# Fitting a nanobody to a helix and strand surface on a transposase

A surface that mixes aromatic rings, aliphatic side chains, lysines and exposed strand backbone poses a problem of competing demands. A binder has to cover nonpolar groups without depriving polar ones of their partners, and it has to do so without crowding. The target here, a transposase from Bacillota (possibly a single domain of it), presented such a surface to a 126-residue nanobody.

Target sequence: MKWDQIRNQYPERWVLVEALSAYSMNHKRNIEEMSVIAGYTNPKEAWSSYKNLHLLEPTRELYVFYTGNDYIEVIEQPFTGIRGLQ

Starting nanobody: EVQLQASGGGLVQAGGSLRLSCAASGRTSFIYAMAWFRQAPGKEREFVTAIIWSSGKTSYTDSVKGRFTISRDNAKNTVYLEMNSLKPEDTAVYYCATLPIGFVTNTYNEANYVYWGQGTQVTVSS

Backbone model:
């Protein structure tokens, strides 16, 4: 799903997503397509689910976004080696 | 779990300076950003400043730009708020909070912050 589709299906939610198609350019991670794992009305619930999946499967490219935002932007931190969350 | 301890508040005259500290402990690898919020008596809590933990990128609310500086010491897992040219309007309880890893949202919305400190009182007399 693209961000606009996710916003329409999950209005006013924190969504736990996995990146399906993404590329890095100019210290930004451009996420073109995502799968929605779950939507939450409470950020603490989204964090609990993110934390559990991240600890179990640390190589998955997971994010929590808020669908009230028109745009998503992920800034990469090149000196730590952690993808998508630095 | 991340625990936050805010300190350094006090009474200061207008035009004075104060330095707040927020020490993080526990699983500090869960921190993406740290922020300061403040709540004046009878007002809603408002965003003051944030710093991205790994990059050091900062943001400020307009009313504190040029007067307040956020910084970090990653070795101590601590952020600092240097407050200069203090005004009576800066009187508030100052809270530090963390935005966890994986949360790629705006830094100014308090609803996105998961871990909170207890706060420290700053009082600026005229």
């Amino acid at each position: 799903m693209k961000w606009d589709q996710i916003r329409n299906q999950y209005p006013e939610r924190w969504v736990l997503v996995e990146a399906l198609s993404a590329y890095s350019m100019n210290h930004k991670r451009n996420i073109e397509e995502m799968s929605v794992i779950a939507g939450y009305t409470n950020p603490k619930e989204a964090w609990s689910s993110y934390k559990n999946l991240h600890l179990l499967e640390p190589t998955r490219e997971l994010y929590v976004f808020y669908t009230g935002n028109d745009y998503i932007e992920v800034i990469e931190q090149p000196f730590t080696g952690i993808r998508g969350l630095q | 779990e991340v625990q936050l301890q805010a300190s350094g508040g006090g009474l200061v005259q207008a035009g004075g300076s104060l330095r707040l500290s927020c020490a993080a402990s526990g699983r500090t690898s869960f921190i993406y950003a740290m922020a300061w919020f403040r709540q004046a008596p009878g007002k809603e809590r408002e965003f003051v400043t944030a710093i991205i933990w790994s990059s050091g990128k900062t943001s400020y609310t307009d009313s504190v730009k040029g007067r307040f500086t956020i910084s970090r010491d990653n070795a101590k897992n601590t952020v600092y708020l240097e407050m200069n040219s203090l005004k009576p309007e800066d009187t508030a309880v100052y809270y530090c909070a963390t935005l966890p890893i994986g949360f790629v949202t705006n830094t100014y919305n308090e609803a996105n912050y998961v871990y909170w400190g207890q706060g420290t009182q700053v009082t600026v007399s005229s």

All structures were computed, and each change in binding reflects how a structure prediction model rated the variant's interface, not a measurement. Residues are numbered sequentially along each chain, without an antibody numbering scheme. Each design was made from, and compared with, the best one so far, called the parent sequence. All mutations were in the nanobody.

## Design 1: P100Y and N112M

Combining P100Y and N112M in CDR3 was predicted to be very harmful. In the parent, Pro100 rested against the target's Trp47, and Asn112 formed a hydrogen bond with the target's Trp14. Tyrosine lacks proline's backbone constraint, and methionine is a poor hydrogen-bonding partner. The variant could not be placed reliably on the target, and either mutation or both may have been responsible.

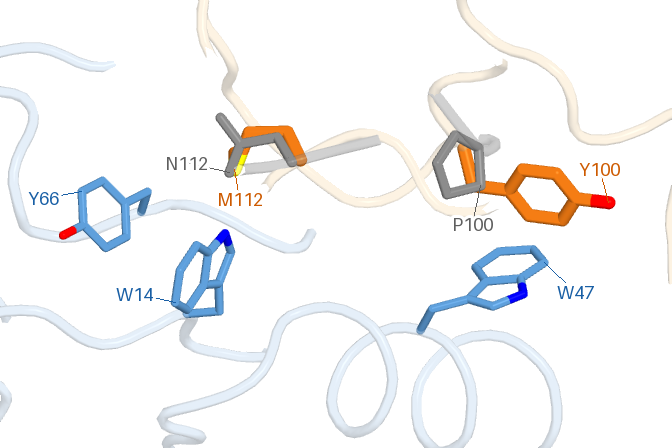
P100Y and N112M overlaid on the parent's pose near target Trp14, Trp47 and Tyr66, with old side chains gray, new ones orange and target residues blue. Dashes in these pictures mark polar contacts in a single prediction; a bond that most other predictions lack is treated as absent in the text.

## Design 2: R27P and S55D

R27P in CDR1 and S55D in CDR2 were together predicted to weaken binding. Arg27 had only grazed the target's Leu55, and proline made no lasting contact. Position 55 of the nanobody brushed the target's Gln77 as either serine or aspartate. Elsewhere, Ile101 left the target's Trp47 and met its Gly84, while Ala111 reached its Tyr66 and Tyr115 its Lys44. These peripheral mutations may have disturbed the seating of CDR3, though their effects could not be separated.

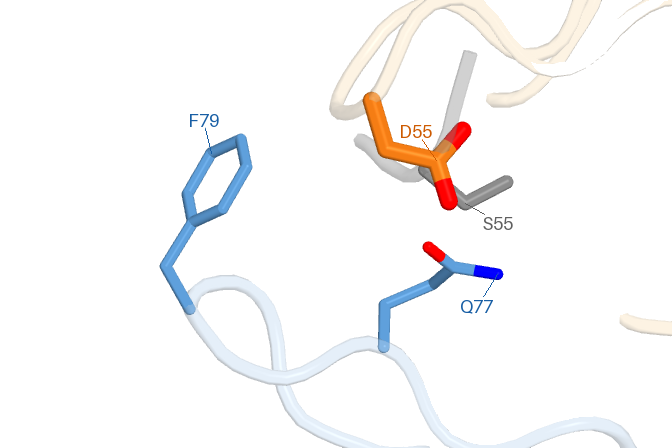
S55D beside target Gln77 and Phe79.

## Design 3: F103Y

F103Y was predicted to weaken binding severely. Phe103 of CDR3 had nestled among the target's Pro43, Ala46, Trp47 and Val64, and with tyrosine no dependable binding mode emerged. The added hydroxyl probably found neither room nor a polar partner in this hydrophobic pocket.

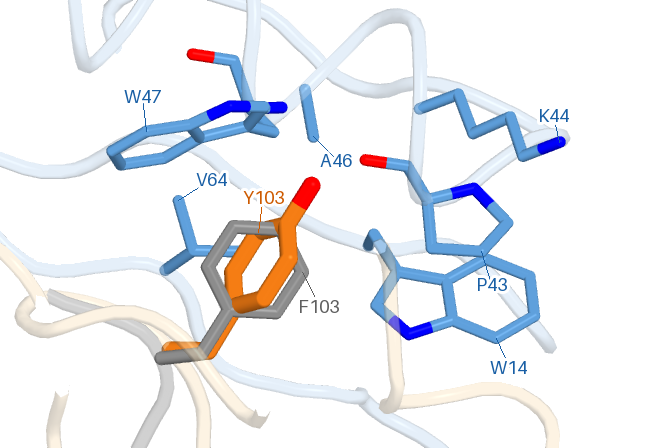
F103Y overlaid on the parent's pose among target Pro43, Ala46, Trp47 and Val64.

## Design 4: R27F

A large loss of binding was predicted for R27F. The modelled complex became uncertain, although Arg27 had made only glancing contact with the target's Leu55. So marginal a contact does not explain the result. An effect on the conformation of CDR1 is one possibility.

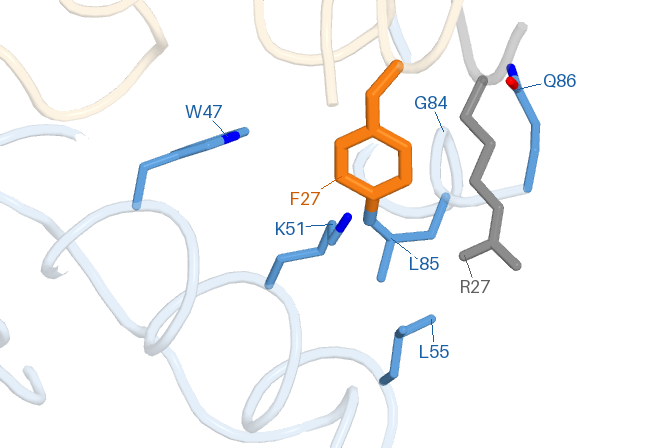
R27F near target Trp47, Lys51 and Leu55.

## Design 5: G102V

G102V was predicted to be highly harmful. The backbone of Gly102 in CDR3 had formed a hydrogen bond with the backbone of the target's Val64, whereas the valine variant had no credible docked position. Such pairing brings two chains close together, and a branched side chain may have blocked the approach or resisted a conformation open to glycine.

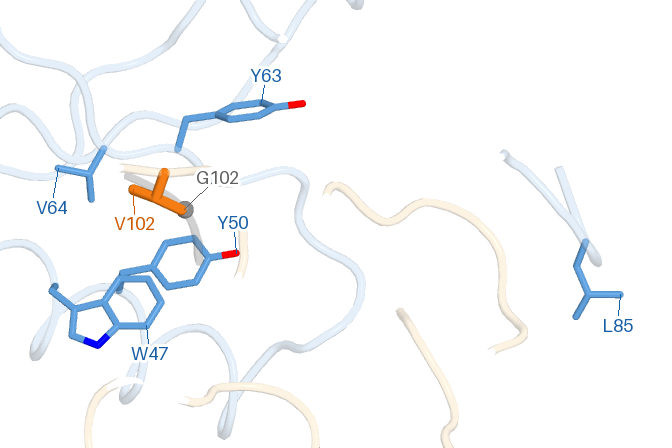
G102V near target Tyr50, Tyr63 and Val64.

## Design 6: A111R

A111R was predicted to strengthen binding. Ala111 of CDR3 had touched the target's Trp14, and arginine kept that contact while extending to the target's Tyr66. Its long aliphatic stem and flat, charged tip both suit aromatic faces, which may account for the gain. This design became the parent sequence.

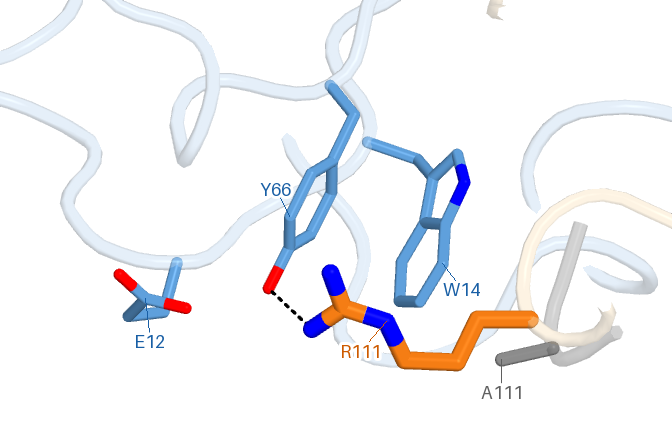
A111R with target Glu12, Trp14 and Tyr66.

## Design 7: V104Y and V114I

The CDR3 pair V104Y and V114I was predicted to be helpful. Like valine, Tyr104 lay against the target's Tyr63, Phe65 and Val74 and formed a backbone hydrogen bond with its Val64, but the ring also reached its Gly84. Ile114 retained valine's contacts with the target's Pro43, Lys44 and Trp47. Nearby, Thr105 gained contact with the target's Tyr66, while Tyr115 ceased to lie against its Trp47.

Fuller coverage of the surface plausibly helped, although neither mutation could be credited alone. Both joined A111R in the parent sequence.

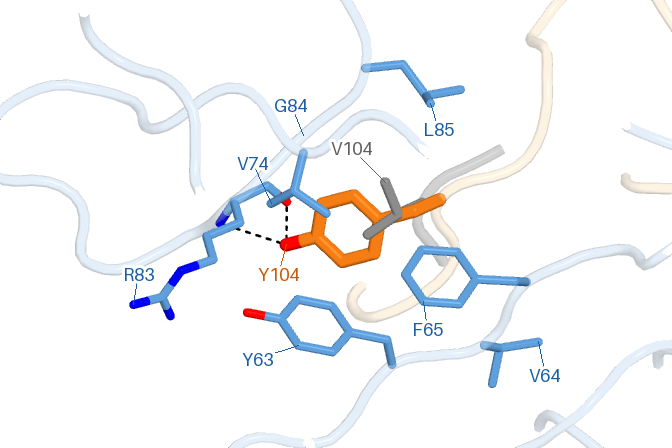
V104Y among target Tyr63, Val64, Phe65, Val74 and Gly84.

## Design 8: F103I

With F103I, predicted binding weakened sharply. The contacts of Phe103 with the target's Pro43, Ala46, Trp47 and Val64 gave way to an unreliable model of the complex. Isoleucine is hydrophobic, but it is shorter and branches near the backbone. Taken with F103Y, this suggested a pocket selective for the shape of a plain phenyl ring.

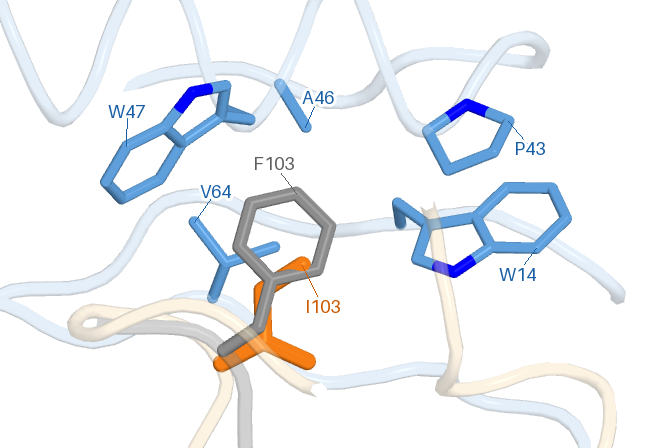
F103I among target Pro43, Ala46, Trp47 and Val64.

## Design 9: P100E

P100E was predicted to be very harmful. Glutamate still touched the target's Trp47, but Phe103 lost the target's Ala46, and Tyr104 lost both its contact with Phe65 and its backbone hydrogen bond to Val64. A new contact between the nanobody's Tyr32 and the target's Gln77 did not compensate. Proline had probably held the following stretch of CDR3 in register, a role that a flexible, charged residue could not fill.

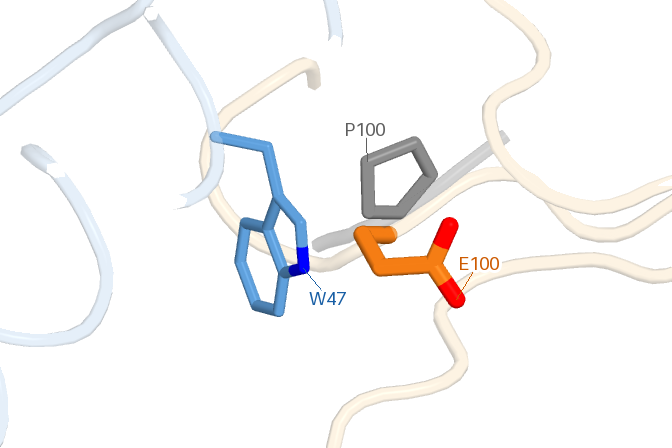
P100E against target Trp47.

## Design 10: N112W

For N112W, the prediction was much weaker binding. Tryptophan lay against the target's Trp14 and Tyr66, replacing asparagine's hydrogen bond to Trp14. Tyr115 regained its packing with the target's Trp47, but Tyr104 and Thr105 both left the target's Phe65, and the backbone bond from Tyr104 to the target's Val64 disappeared. The bulky ring seemed to make its own contacts at the cost of prying the loop off the strand.

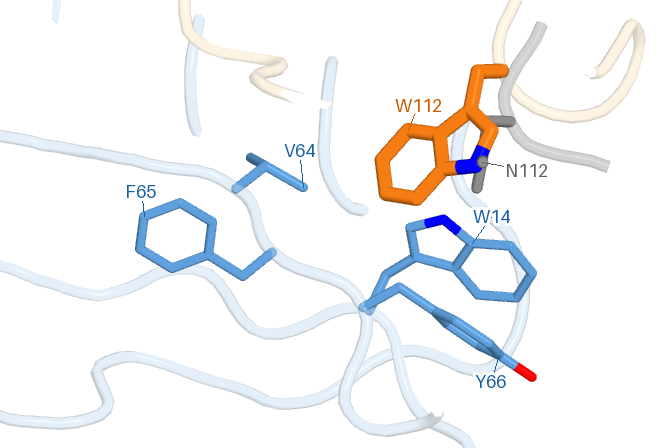
N112W near target Trp14, Val64, Phe65 and Tyr66.

## Design 11: R111S

R111S was predicted to weaken binding. Both side chains touched the target's Trp14, and arginine's contact with the target's Tyr66 was no longer evident in this parent, so the contacts alone did not explain the difference. Since arginine had also outperformed alanine, a long side chain probably covered the tryptophan better than a short one.

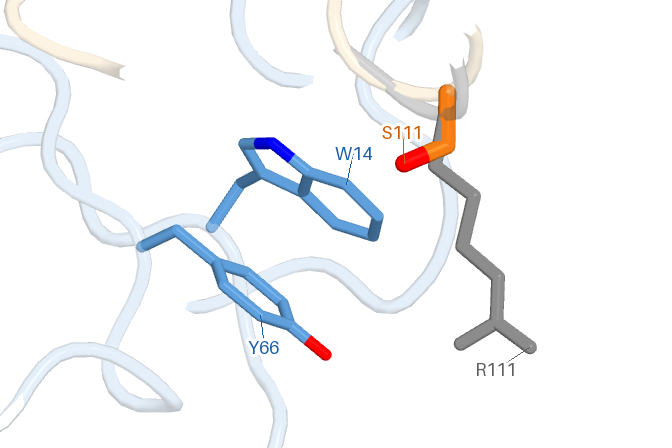
R111S beside target Trp14 and Tyr66.

## Design 12: Y104L

The mutation Y104L was predicted to be harmful. Leucine kept contact with the target's Val74 and reached its Arg83, but gave up Tyr63, Phe65, Gly84 and the backbone hydrogen bond to Val64. Tyr115 again settled against the target's Trp47. Valine had supported the backbone bond, so a ring was not essential for it. Leucine's shape may simply have suited the strand pairing less well than that of valine or tyrosine.

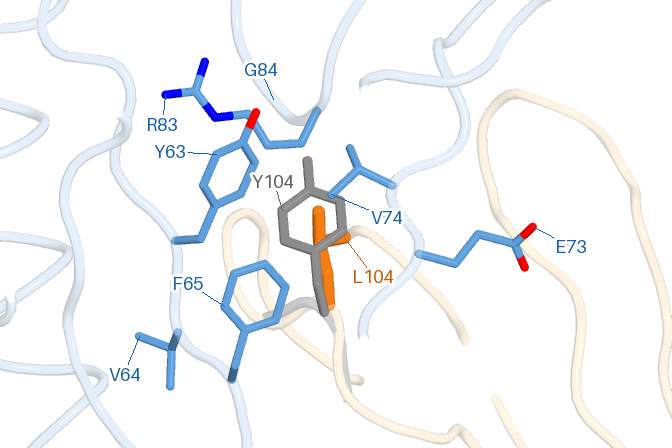
Y104L among target Tyr63, Val64, Phe65, Val74 and Arg83.

## Design 13: L99Y

L99Y was predicted to strengthen binding greatly. Leu99 of CDR3 had made no persistent contact with the target, whereas tyrosine reached the target's Leu85, in the loop at the end of the chain. The longer, flat side chain apparently bridged a gap and covered additional nonpolar surface. L99Y was carried into the parent sequence.

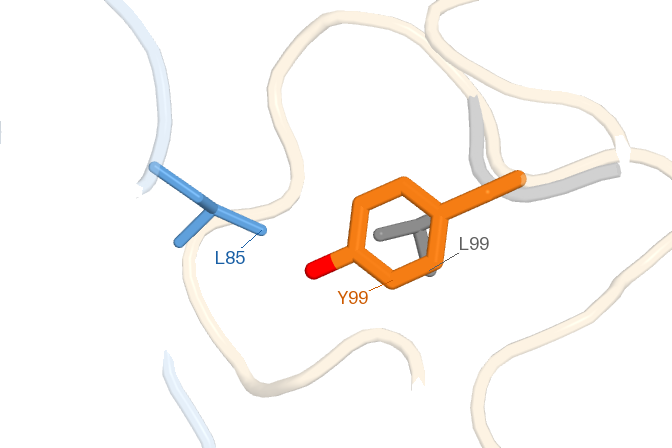
L99Y beside target Leu85.

## Design 14: F30T

A steep fall in predicted binding followed F30T. Phe30 of CDR1 had spanned the target's Trp47, Lys51 and Leu55 along a helix face, and the threonine variant could not be docked with confidence. A small polar side chain probably could not cover this patch, which includes the nonpolar stem of the lysine.

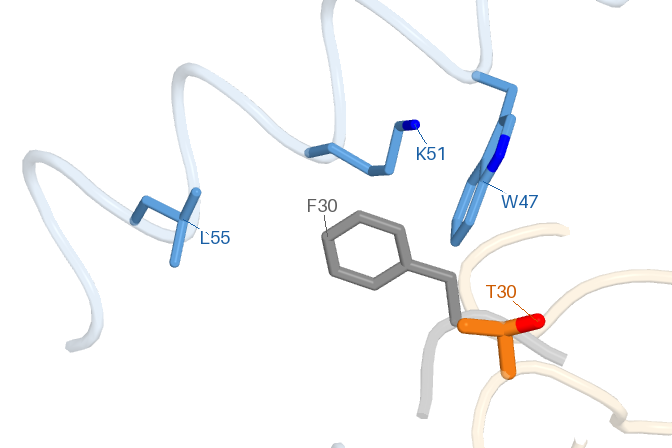
F30T against target Trp47, Lys51 and Leu55.

## Design 15: Y99H and G102D

Together, Y99H and G102D were predicted to be highly harmful. The parent had Tyr99 against the target's Leu85 and Gly102 paired with the backbone of its Val64, but the variant yielded no trustworthy complex. Histidine is smaller and more polar than tyrosine, and aspartate adds bulk and charge where valine had already fared badly. Either could have contributed.

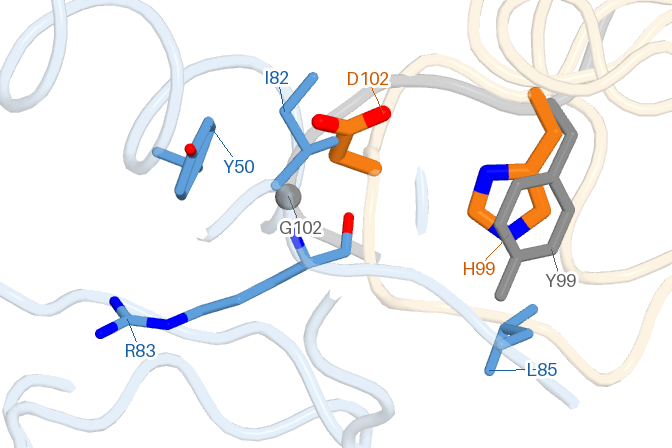
Y99H and G102D overlaid on the parent's pose near target Tyr50, Ile82, Arg83 and Leu85.

## Design 16: Y99R

Y99R was predicted to weaken binding substantially. Arginine lost tyrosine's contact with the target's Leu85, found no stable substitute, and the nanobody changed position. Tyr32 lost a hydrogen bond to the Leu85 backbone, and Thr105 left the target's Phe65 and Tyr66. Asn109 gained a hydrogen bond to the target's Asn69, and Arg111 gained a backbone hydrogen bond with its Trp14 and contact with its Tyr66, but these did not compensate. Length alone was apparently insufficient at position 99, where a ring suited the target's leucine better than a charge.

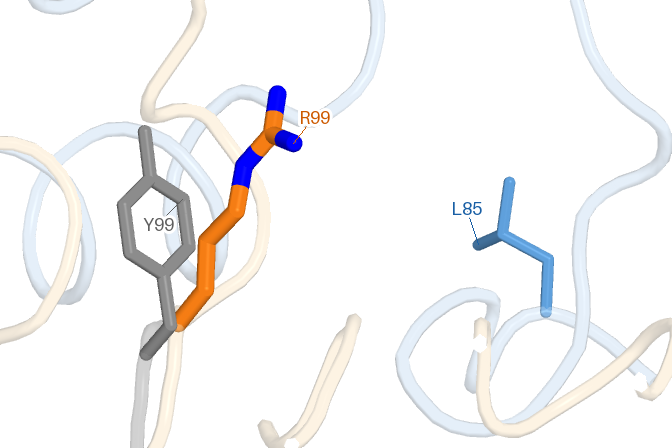
Y99R beside target Leu85.

## Design 17: I114D

I114D was predicted to be severely harmful. Ile114 had lain against the target's Pro43, Lys44 and Trp47, and aspartate left the binding mode unresolved. Although a nearby lysine might seem to invite an acid, both valine and isoleucine had made nonpolar contacts here. Stripping water from a carboxylate probably cost more than any charge pairing could return.

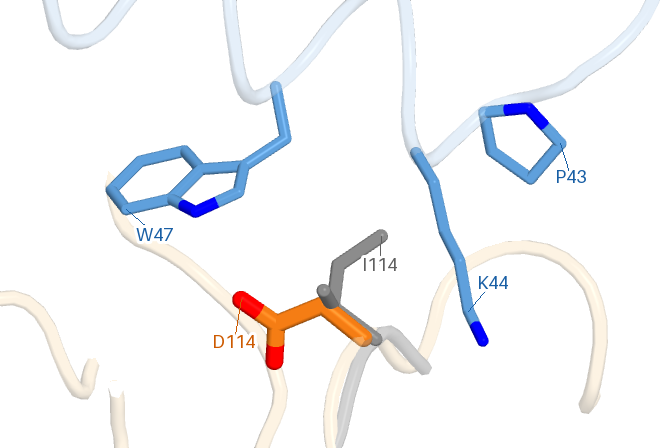
I114D overlaid on the parent's pose near target Pro43, Lys44 and Trp47.

## The best design

Design 13, carrying L99Y, V104Y, A111R and V114I, was the best overall. Its interface was modelled with confidence, and it was predicted to bind far more strongly than the starting nanobody.

Final sequence: EVQLQASGGGLVQAGGSLRLSCAASGRTSFIYAMAWFRQAPGKEREFVTAIIWSSGKTSYTDSVKGRFTISRDNAKNTVYLEMNSLKPEDTAVYYCATYPIGFYTNTYNERNYIYWGQGTQVTVSS

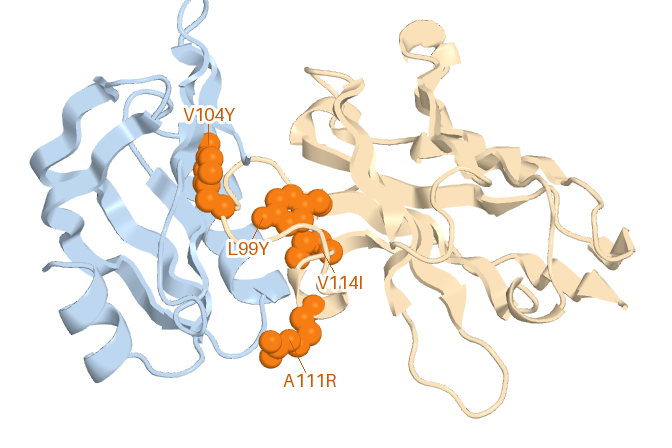
The final complex, with the target pale blue, the nanobody pale orange and the side chains that differ from the start as orange spheres.

## What this target wants from a binder

The predictions favored nonpolar coverage of the target's helix around Trp47. The nanobody supplied this with an aromatic Phe30, a rigid Pro100, an unsubstituted ring at Phe103 and branched aliphatic residues at 101 and 114. Along the target's strand, they favored backbone pairing with Val64, supported by glycine at 102 and by Tyr104, whose ring also covered the neighboring side chains.

The target's Leu85 was best served by tyrosine at nanobody position 99, and its Trp14 by a long arginine at 111 alongside a compact, hydrogen-bonding asparagine at 112. The final model also linked the nanobody's Glu1 to the target's Lys51, Tyr32 to Leu85, Lys57 to Gln86 and Tyr115 to Trp47, though none of these was tested by mutation.

The predictions disfavored acids at 100 and 114, arginine at 99, added bulk at 102 or 112, leucine at 104, a small polar residue at 30 or 111, and even conservative changes to Phe103. Replacing Arg27 also fared poorly despite its marginal contact. Larger side chains were favored where they reached more target surface while leaving the backbone pairing and the phenylalanine pocket intact.